User: The target is the YdhG-like domain-containing protein from Asanoa ferruginea.

Target sequence: MRSAPSSPRTSEGEIIKDIDEYVTRHLTEPQSSIVGAVRALMAAHAPGAHEVISRGSPAWEGKKMIAIISRSKTHITLAFARGAEFKDPHGLLDGVGKTTRHVKLKTVSDVEDARLVDYVRQAVALDAQ

Starting nanobody, numbered sequentially rather than by an antibody scheme: QVQLQESGGGLVQAGGSLRLSCAASGSISGIYVMGWYRQAPGKEREFVATIFSSGRTNYADSVKGRFTISRDNAKNTVYLQMNSLKPEDTAVYYCAVFVGYRGSGGLLKEYWGQGTQVTVSS

In silico complex, binder last:
């Protein structure tokens, strides 16, 4: 069993530089396909944002952080940094944080939900303020 | 490798219609979004319409109800039907395709056309 601090050489010696590397190292299907779909969604609807790795996770940054991914065994979580400010009449957003809200994506088709496109566009509009 | 070529632009009077086409050379497979973007002089490129590989469509608020995106899989072509055109629709219109490959990798490829001018006179 590894000690309470993670081994710096295992994690830090192979610093993840981009989302391609993150997917290769950390994901299998269906998470890999879900992340590919999210990347296409963000490129299409957040073209002014750029892909980064933030604290080891894929993220999208405009003037500030717009969105970030986290993984689990059963899904990909897409979190919006300012999701608490979104208009969300149909209630797809989850979370109880002060500013952040998220959606859980279990399939590629979840990425194509019209409400998710609307959230991305709201994130972009808020970042432009 | 995919290359995109837009056509169908031109000069039209306000209230008129145009139909843009974007033909892709090559095969597009995987998870993808095809779309139209536009850029007026001195402005940033902006989203106009997208269509997912599933057929789901999305529109900018400024064009909703006037523009329709569609696709013809047999011809590997995406279309933008533009009705009730206004002078503020004047821009270079670009076709784009964003592909997230299915299976291992999660790669993203972006393909952009060279653009076609649309000018709407008042």
């Amino acid at each position: 069993m590894r000690s309470a601090p993670s081994s710096p050489r295992t994690s830090e010696g192979e610093i993840i530089k981009d989302i391609d590397e993150y997917v290769t190292r950390h994901l299998t299907e269906p998470q890999s396909s879900i992340v590919g779909a999210v990347r296409a969604l963000m490129a299409a609807h957040a073209p002014g944002a750029h892909e980064v790795i933030s604290r080891g996770s894929p993220a999208w940054e405009g003037k500030k952080m717009i969105a970030i991914i986290s993984r689990s065994k059963t899904h990909i979580t897409l979190a919006f940094a300012r999701g608490a400010e979104f208009k969300d009449p149909h209630g797809l957003l989850d979370g109880v944080g002060k500013t952040t809200r998220h959606v859980k994506l279990k399939t590629v088709s979840d990425v194509e939900d019209a409400r998710l496109v609307d959230y991305v566009r709201q994130a972009v509009a808020l970042d432009a303020q | 490798q995919v290359q995109l070529q837009e056509s169908g632009g031109g000069l039209v009077q306000a209230g008129g219609s145009l139909r843009l086409s974007c033909a892709a050379s090559g095969s597009i497979s995987g998870i993808y979004v095809m779309g139209w973007y536009r850029q007026a002089p001195g402005k940033e490129r902006e989203f106009v319409a997208t269509i997912f590989s599933s057929g789901r469509t999305n529109y900018a608020d400024s064009v909703k109800g006037r523009f329709t995106i569609s696709r013809d899989n047999a011809k590997n072509t995406v279309y933008l039907q533009m009705n009730s055109l206004k002078p503020e629709d004047t821009a270079v219109y670009y076709c784009a395709v964003f592909v997230g490959y299915r299976g291992s990798g999660g790669l993203l490829k972006e393909y952009w056309g060279q653009g076609t001018q649309v000018t709407v006179s008042s």

All structures and effects on binding here are computed predictions, not laboratory measurements.

What does F98->Q + L108->M do in the binder's CDR3?

Advisor: The modelled interaction gets much weaker. In the starting design, F98 lies against the target's A40, A43 and A44, and L108 against its R39 and A40. The variant has no reliable pose. A polar glutamine probably suits those alanines poorly, though either mutation could be responsible. The starting design remains the template.

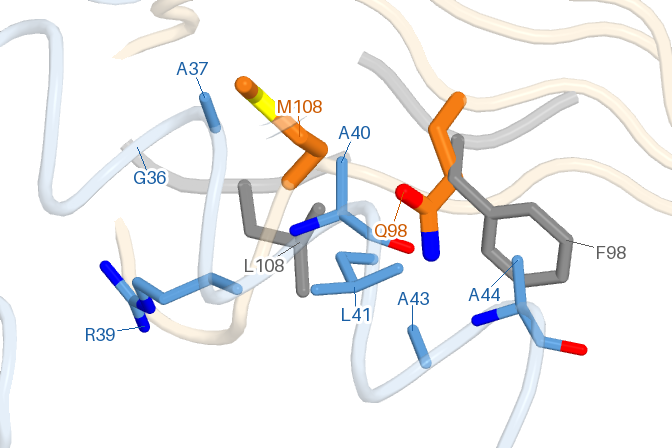
F98->Q + L108->M, with old side chains gray, new ones orange and target residues, including R39, A40, A43 and A44, blue. These views use one predicted model apiece and draw its polar contacts as dashes; some don't hold up in repeat predictions, and the text doesn't count them.

User: What about F98->V alone?

Advisor: It ranks far worse and is dropped. Valine is still hydrophobic, but the binder can no longer be placed with confidence. This suggests that covering the target's A40, A43 and A44 takes the reach and broad face of the phenyl ring.

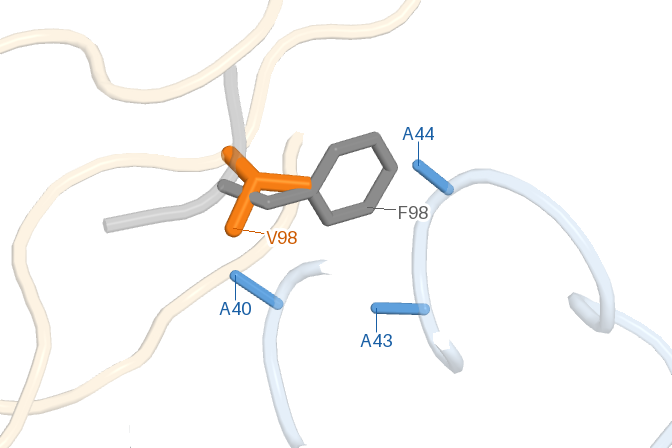
F98->V beside target A40, A43 and A44.

User: And G103->L, further along CDR3?

Advisor: This mutation is predicted to be neutral, so the template is unchanged. The glycine backbone hydrogen-bonds to target E29, whereas leucine finds no lasting partner. That bond appears dispensable.

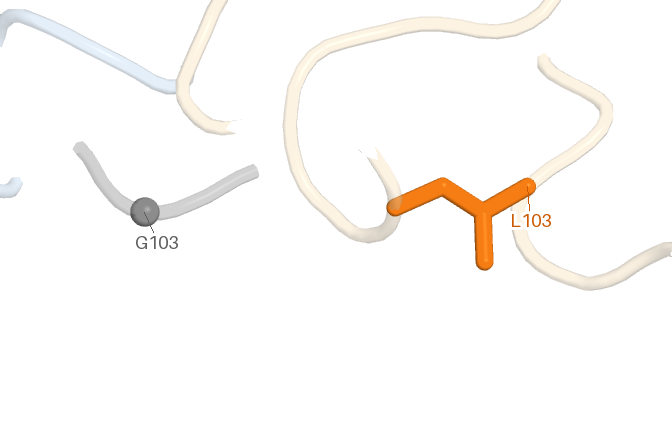
G103->L, with no target residue close enough to be drawn.

User: How does F52->N in CDR2 fare?

Advisor: It comes out far behind in the prediction, and F52 stays. Phenylalanine rests against target E112 and V117, while the smaller, polar asparagine reaches only E112. Losing the hydrophobic contact with valine is a likely cause.

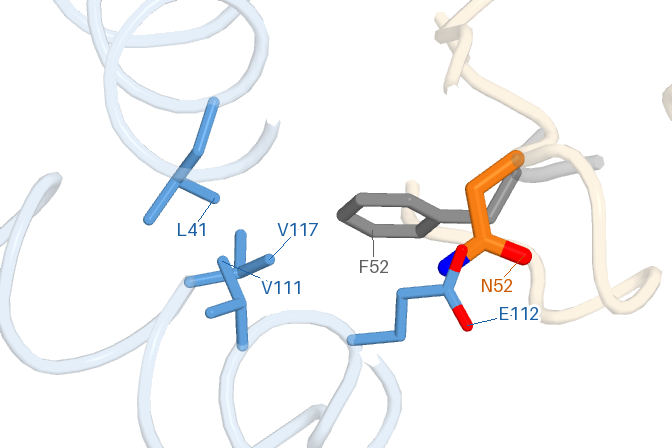
F52->N near target L41, V111, E112 and V117.

User: What happens with V33->I in CDR1?

Advisor: It is predicted to boost binding and joins the template. Both side chains touch target A40 and A44, but isoleucine's extra carbon may fill the space over these small residues more snugly. Elsewhere, binder G100 gains a backbone-to-backbone hydrogen bond with target A37 and binder Y101 meets target V108, while binder R56 stops leaning on target E112.

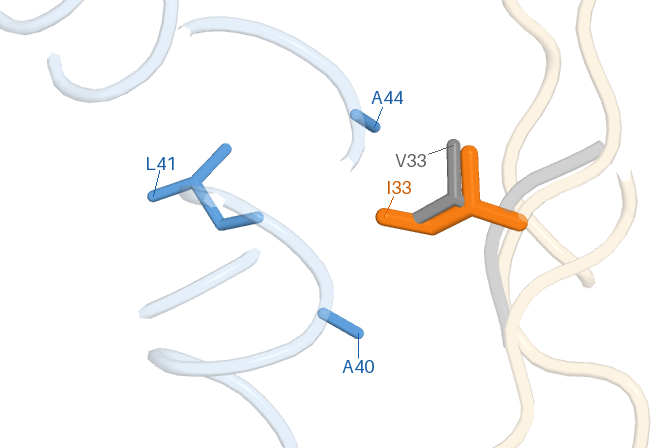
V33->I beside target A40, L41 and A44.

User: What does G100->I do in CDR3?

Advisor: It ranks about level with the new template and is not kept. Isoleucine trades glycine's backbone bond to target A37 for contact with target G36. Binder R56 returns to target E112, and binder Y101 leaves target V108, so gains and losses may cancel.

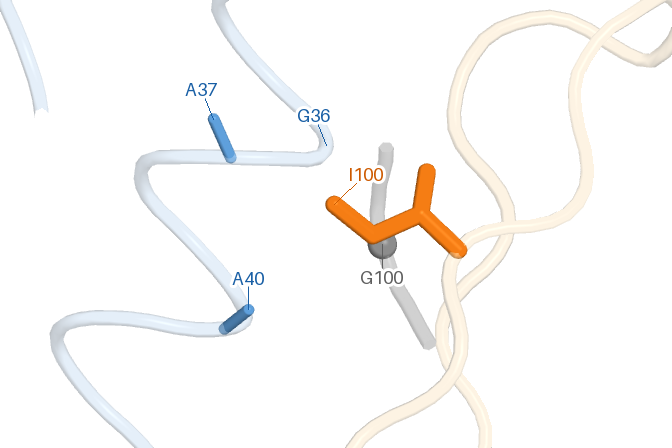
G100->I near target G36, A37 and A40.

User: And F52->H + L107->Q, in CDR2 and CDR3?

Advisor: The pair is predicted to be strongly deleterious and is discarded. In the template, F52 contacts target E112 and V117, and L107 contacts target D20; the variant yields no dependable pose. A cost from polar histidine would fit the asparagine result at position 52, but this trial cannot separate the two mutations.

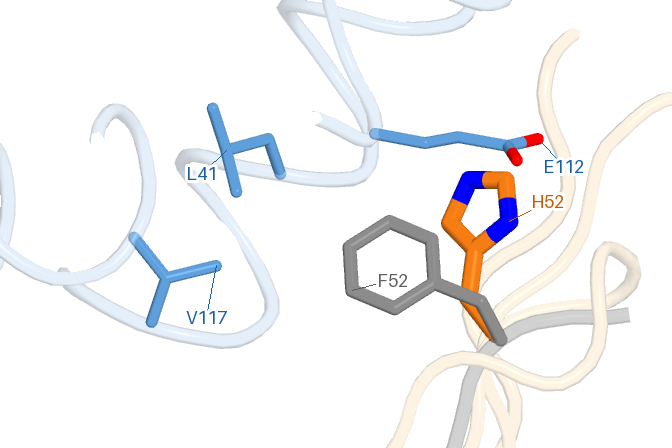
F52->H near target L41, E112 and V117.

User: How about S104->L + L107->R in CDR3?

Advisor: The modelled interaction gets stronger, and both mutations enter the template. Position 104 has no persistent target contact as serine or leucine. Arginine at 107 still lies against target D20 and adds a salt bridge, answering a negative charge that leucine cannot. That is the likelier source of the gain, though neither mutation is tested alone. Binder Y37, F52 and Y101 also pick up contacts with target P47, H45 and G36, respectively.

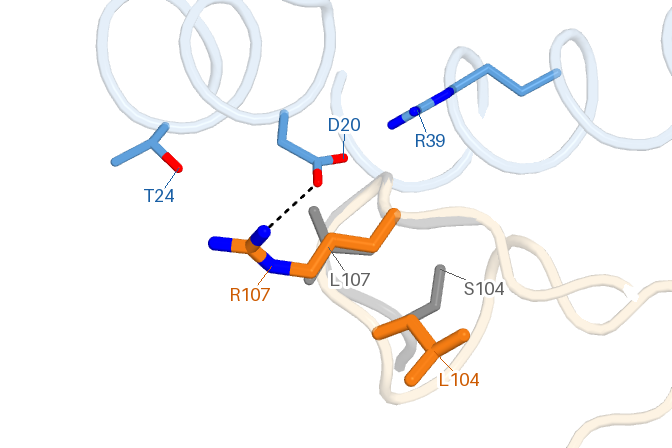
S104->L + L107->R with target D20, T24 and R39.

User: What does the neighbouring G106->Y do?

Advisor: It comes out ahead in the prediction and is carried forward. Glycine offers only a backbone hydrogen bond to target R39. Tyrosine preserves it, spreads over target V23, E29, S32 and S33, and hydrogen-bonds to E29. A large ring with a polar tip seems well matched to this partly polar patch. Binder R56 also gains hydrogen bonds to target S109 and contact with E112, while binder Y37 and F52 lose some packing.

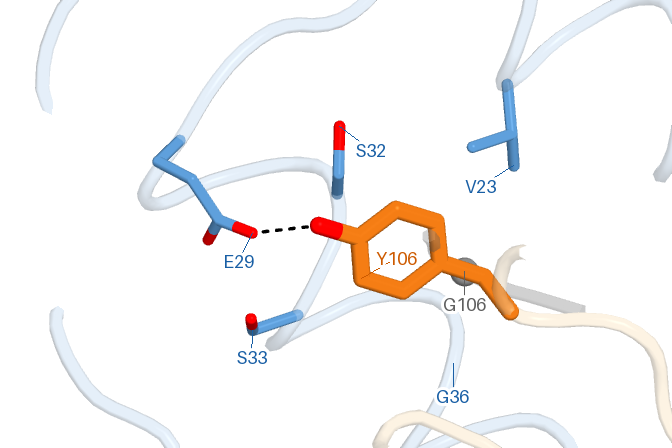
G106->Y with target V23, E29, S32, S33 and G36.

User: What about F98->E on this template?

Advisor: It is predicted to diminish binding sharply, so F98 is retained. The ring here covers target A43 and A44, and with glutamate no trustworthy pose emerges. Burying a charge against alanines is probably costly, and like glutamine and valine, glutamate lacks the broad nonpolar ring.

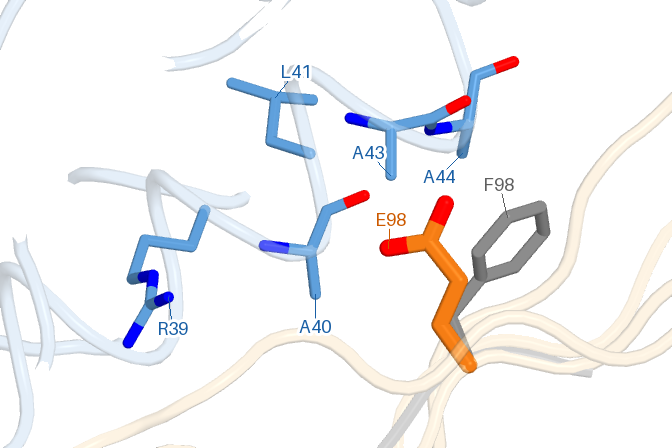
F98->E near target R39, A40, L41, A43 and A44.

User: How does Y101->N + Y106->N in CDR3 turn out?

Advisor: It ranks worse, and the template keeps both tyrosines. Y101 covers target S33, G36, A37 and V108; asparagine instead hydrogen-bonds to the target's S32 backbone and to R39. At 106, asparagine holds none of tyrosine's contacts steadily. Binder R56 also loses its bonds to target S109. The new polar contacts apparently cannot replace the aromatic packing, although each mutation's share is unclear.

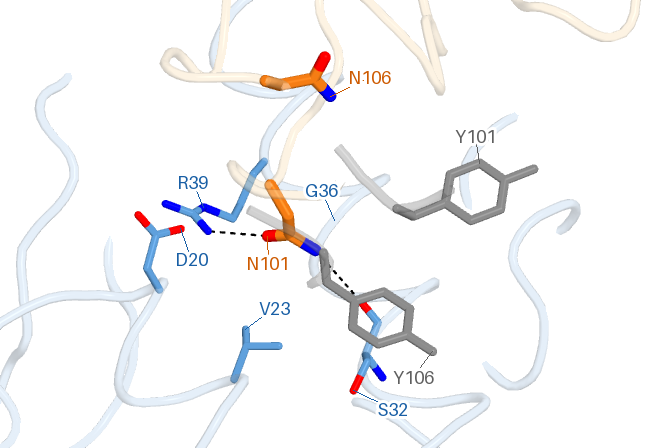
Y101->N + Y106->N with target D20, V23, S32, G36 and R39.

User: And S54->K in CDR2?

Advisor: The modelled interaction gets weaker, so serine stays. S54 hydrogen-bonds to target E112. Lysine lies against that glutamate and bonds to it through the backbone, but forms no salt bridge despite the opposite charge. Binder Y32 loses its hydrogen bond to E112 and its contact with target V108, and binder R56 shifts toward target D113 and A114. The longer side chain may disturb its neighbours.

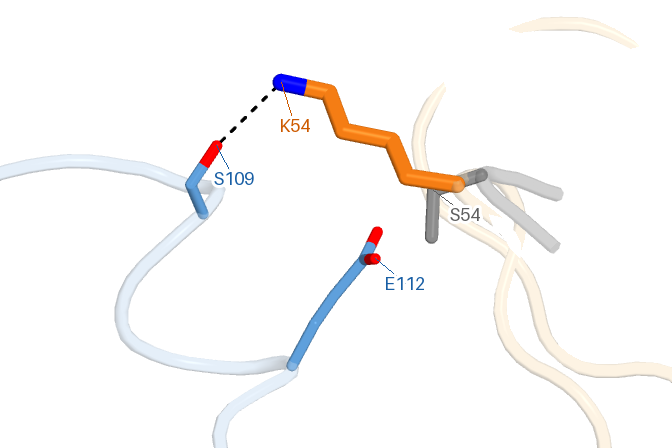
S54->K beside target S109 and E112.

User: What does G100->L do in CDR3?

Advisor: The predicted effect is neutral, and it is not adopted. Glycine in this template only grazes target G36 and A40. Leucine settles against G36, while binder Y101 loses contact with target S33, G36 and A37. As with isoleucine, added bulk seems to gain contact at Y101's expense.

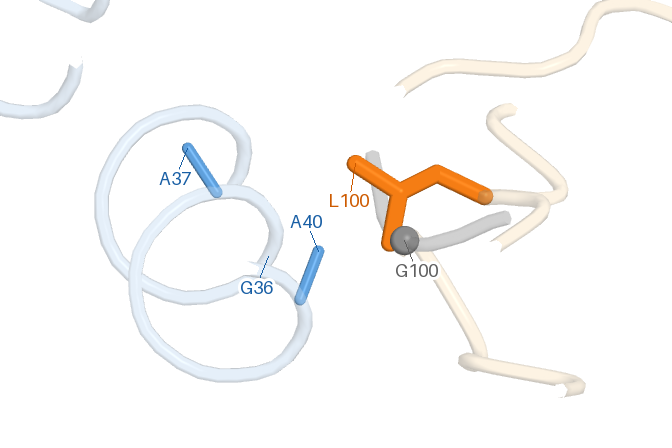
G100->L near target G36, A37 and A40.

User: What about I33->W in CDR1?

Advisor: It ranks far worse, leaving I33 in place. Isoleucine fits against target A40 and A44, whereas tryptophan leaves the binder's placement uncertain. A space that accepts valine and favors isoleucine is probably too tight for a double ring.

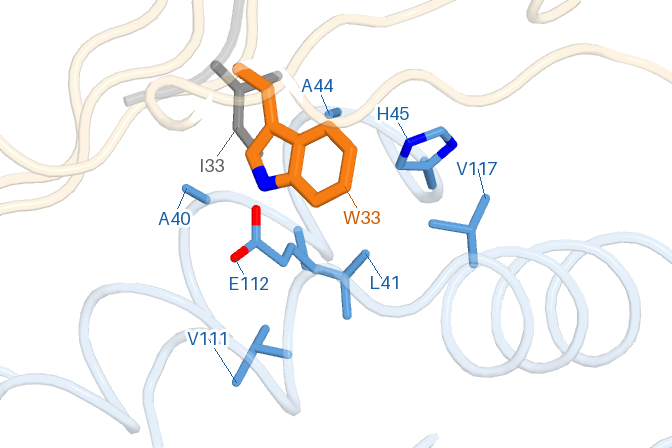
I33->W with target residues including A40, L41, A44 and H45.

User: And Y32->K, next to it?

Advisor: This mutation is predicted to be highly deleterious and is set aside. Tyrosine spans target A37, A40, V108 and E112 and hydrogen-bonds to E112; lysine retains only A40. Binder Y101 also slips off target S33 and G36. A flexible, charged chain seems a poor substitute for a ring that covers nonpolar surface while bonding to the glutamate.

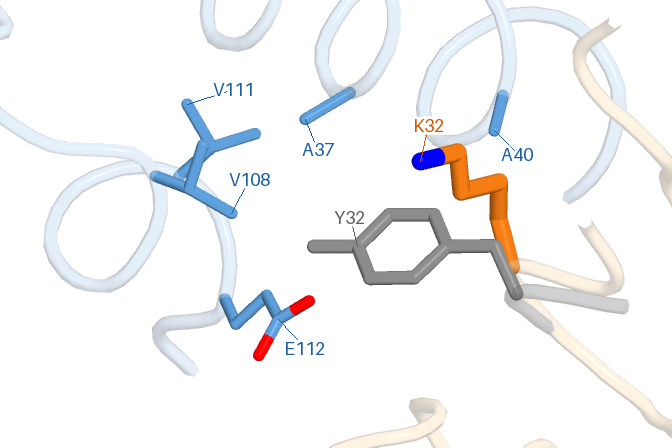
Y32->K with target A37, A40, V108, V111 and E112.

User: What happens with Y101->G in CDR3?

Advisor: It comes out behind in the prediction, so the template stands. Glycine merely brushes target S33, G36, A37 and V108, which tyrosine covers. Hydrogen bonds from binder R56 to target S109 and from binder Y106 to target E29 also disappear. Since G100->L removes some Y101 contacts without a predicted penalty, the ring may also matter for supporting the surrounding loops.

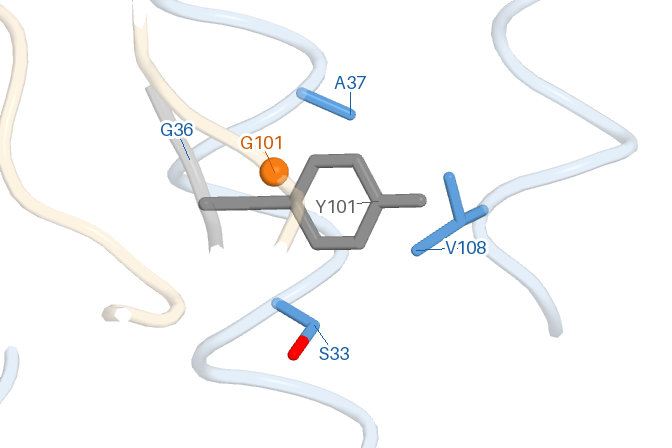
Y101->G beside target S33, G36, A37 and V108.

User: Which design ranks best overall?

Advisor: The template carrying V33->I + S104->L + G106->Y + L107->R, which ranks far better than the start and has a confidently predicted interface.

Its sequence: QVQLQESGGGLVQAGGSLRLSCAASGSISGIYIMGWYRQAPGKEREFVATIFSSGRTNYADSVKGRFTISRDNAKNTVYLQMNSLKPEDTAVYYCAVFVGYRGLGYRLKEYWGQGTQVTVSS

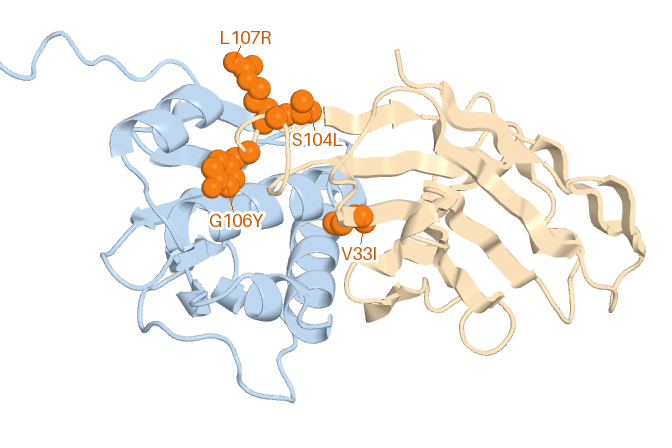
The whole final complex, with the target pale blue, the binder pale orange and side chains that differ from the start as orange spheres.

User: What does this target want from a binder?

Advisor: The predictions favor well-sized hydrophobic side chains over the target's helical A40, A43 and A44: isoleucine at binder position 33 and phenylalanine at 98. Around them, they favor aromatic rings, with binder F52 on target V117, Y32 reaching from target A37 to E112, Y101 over target G36 and V108, and Y106 by target V23 and E29. Target acids appear well served by a small hydrogen-bonding serine at 54 for E112 and by arginine at 107 for D20, though arginine's benefit is seen only alongside S104->L.

The predictions argue against small or polar replacements at 52 and 98, tryptophan at 33, removing the CDR3 tyrosines, and placing lysine at 32 or 54 simply because a glutamate is near. Extra hydrophobic bulk at 100 or 103 brings no predicted gain.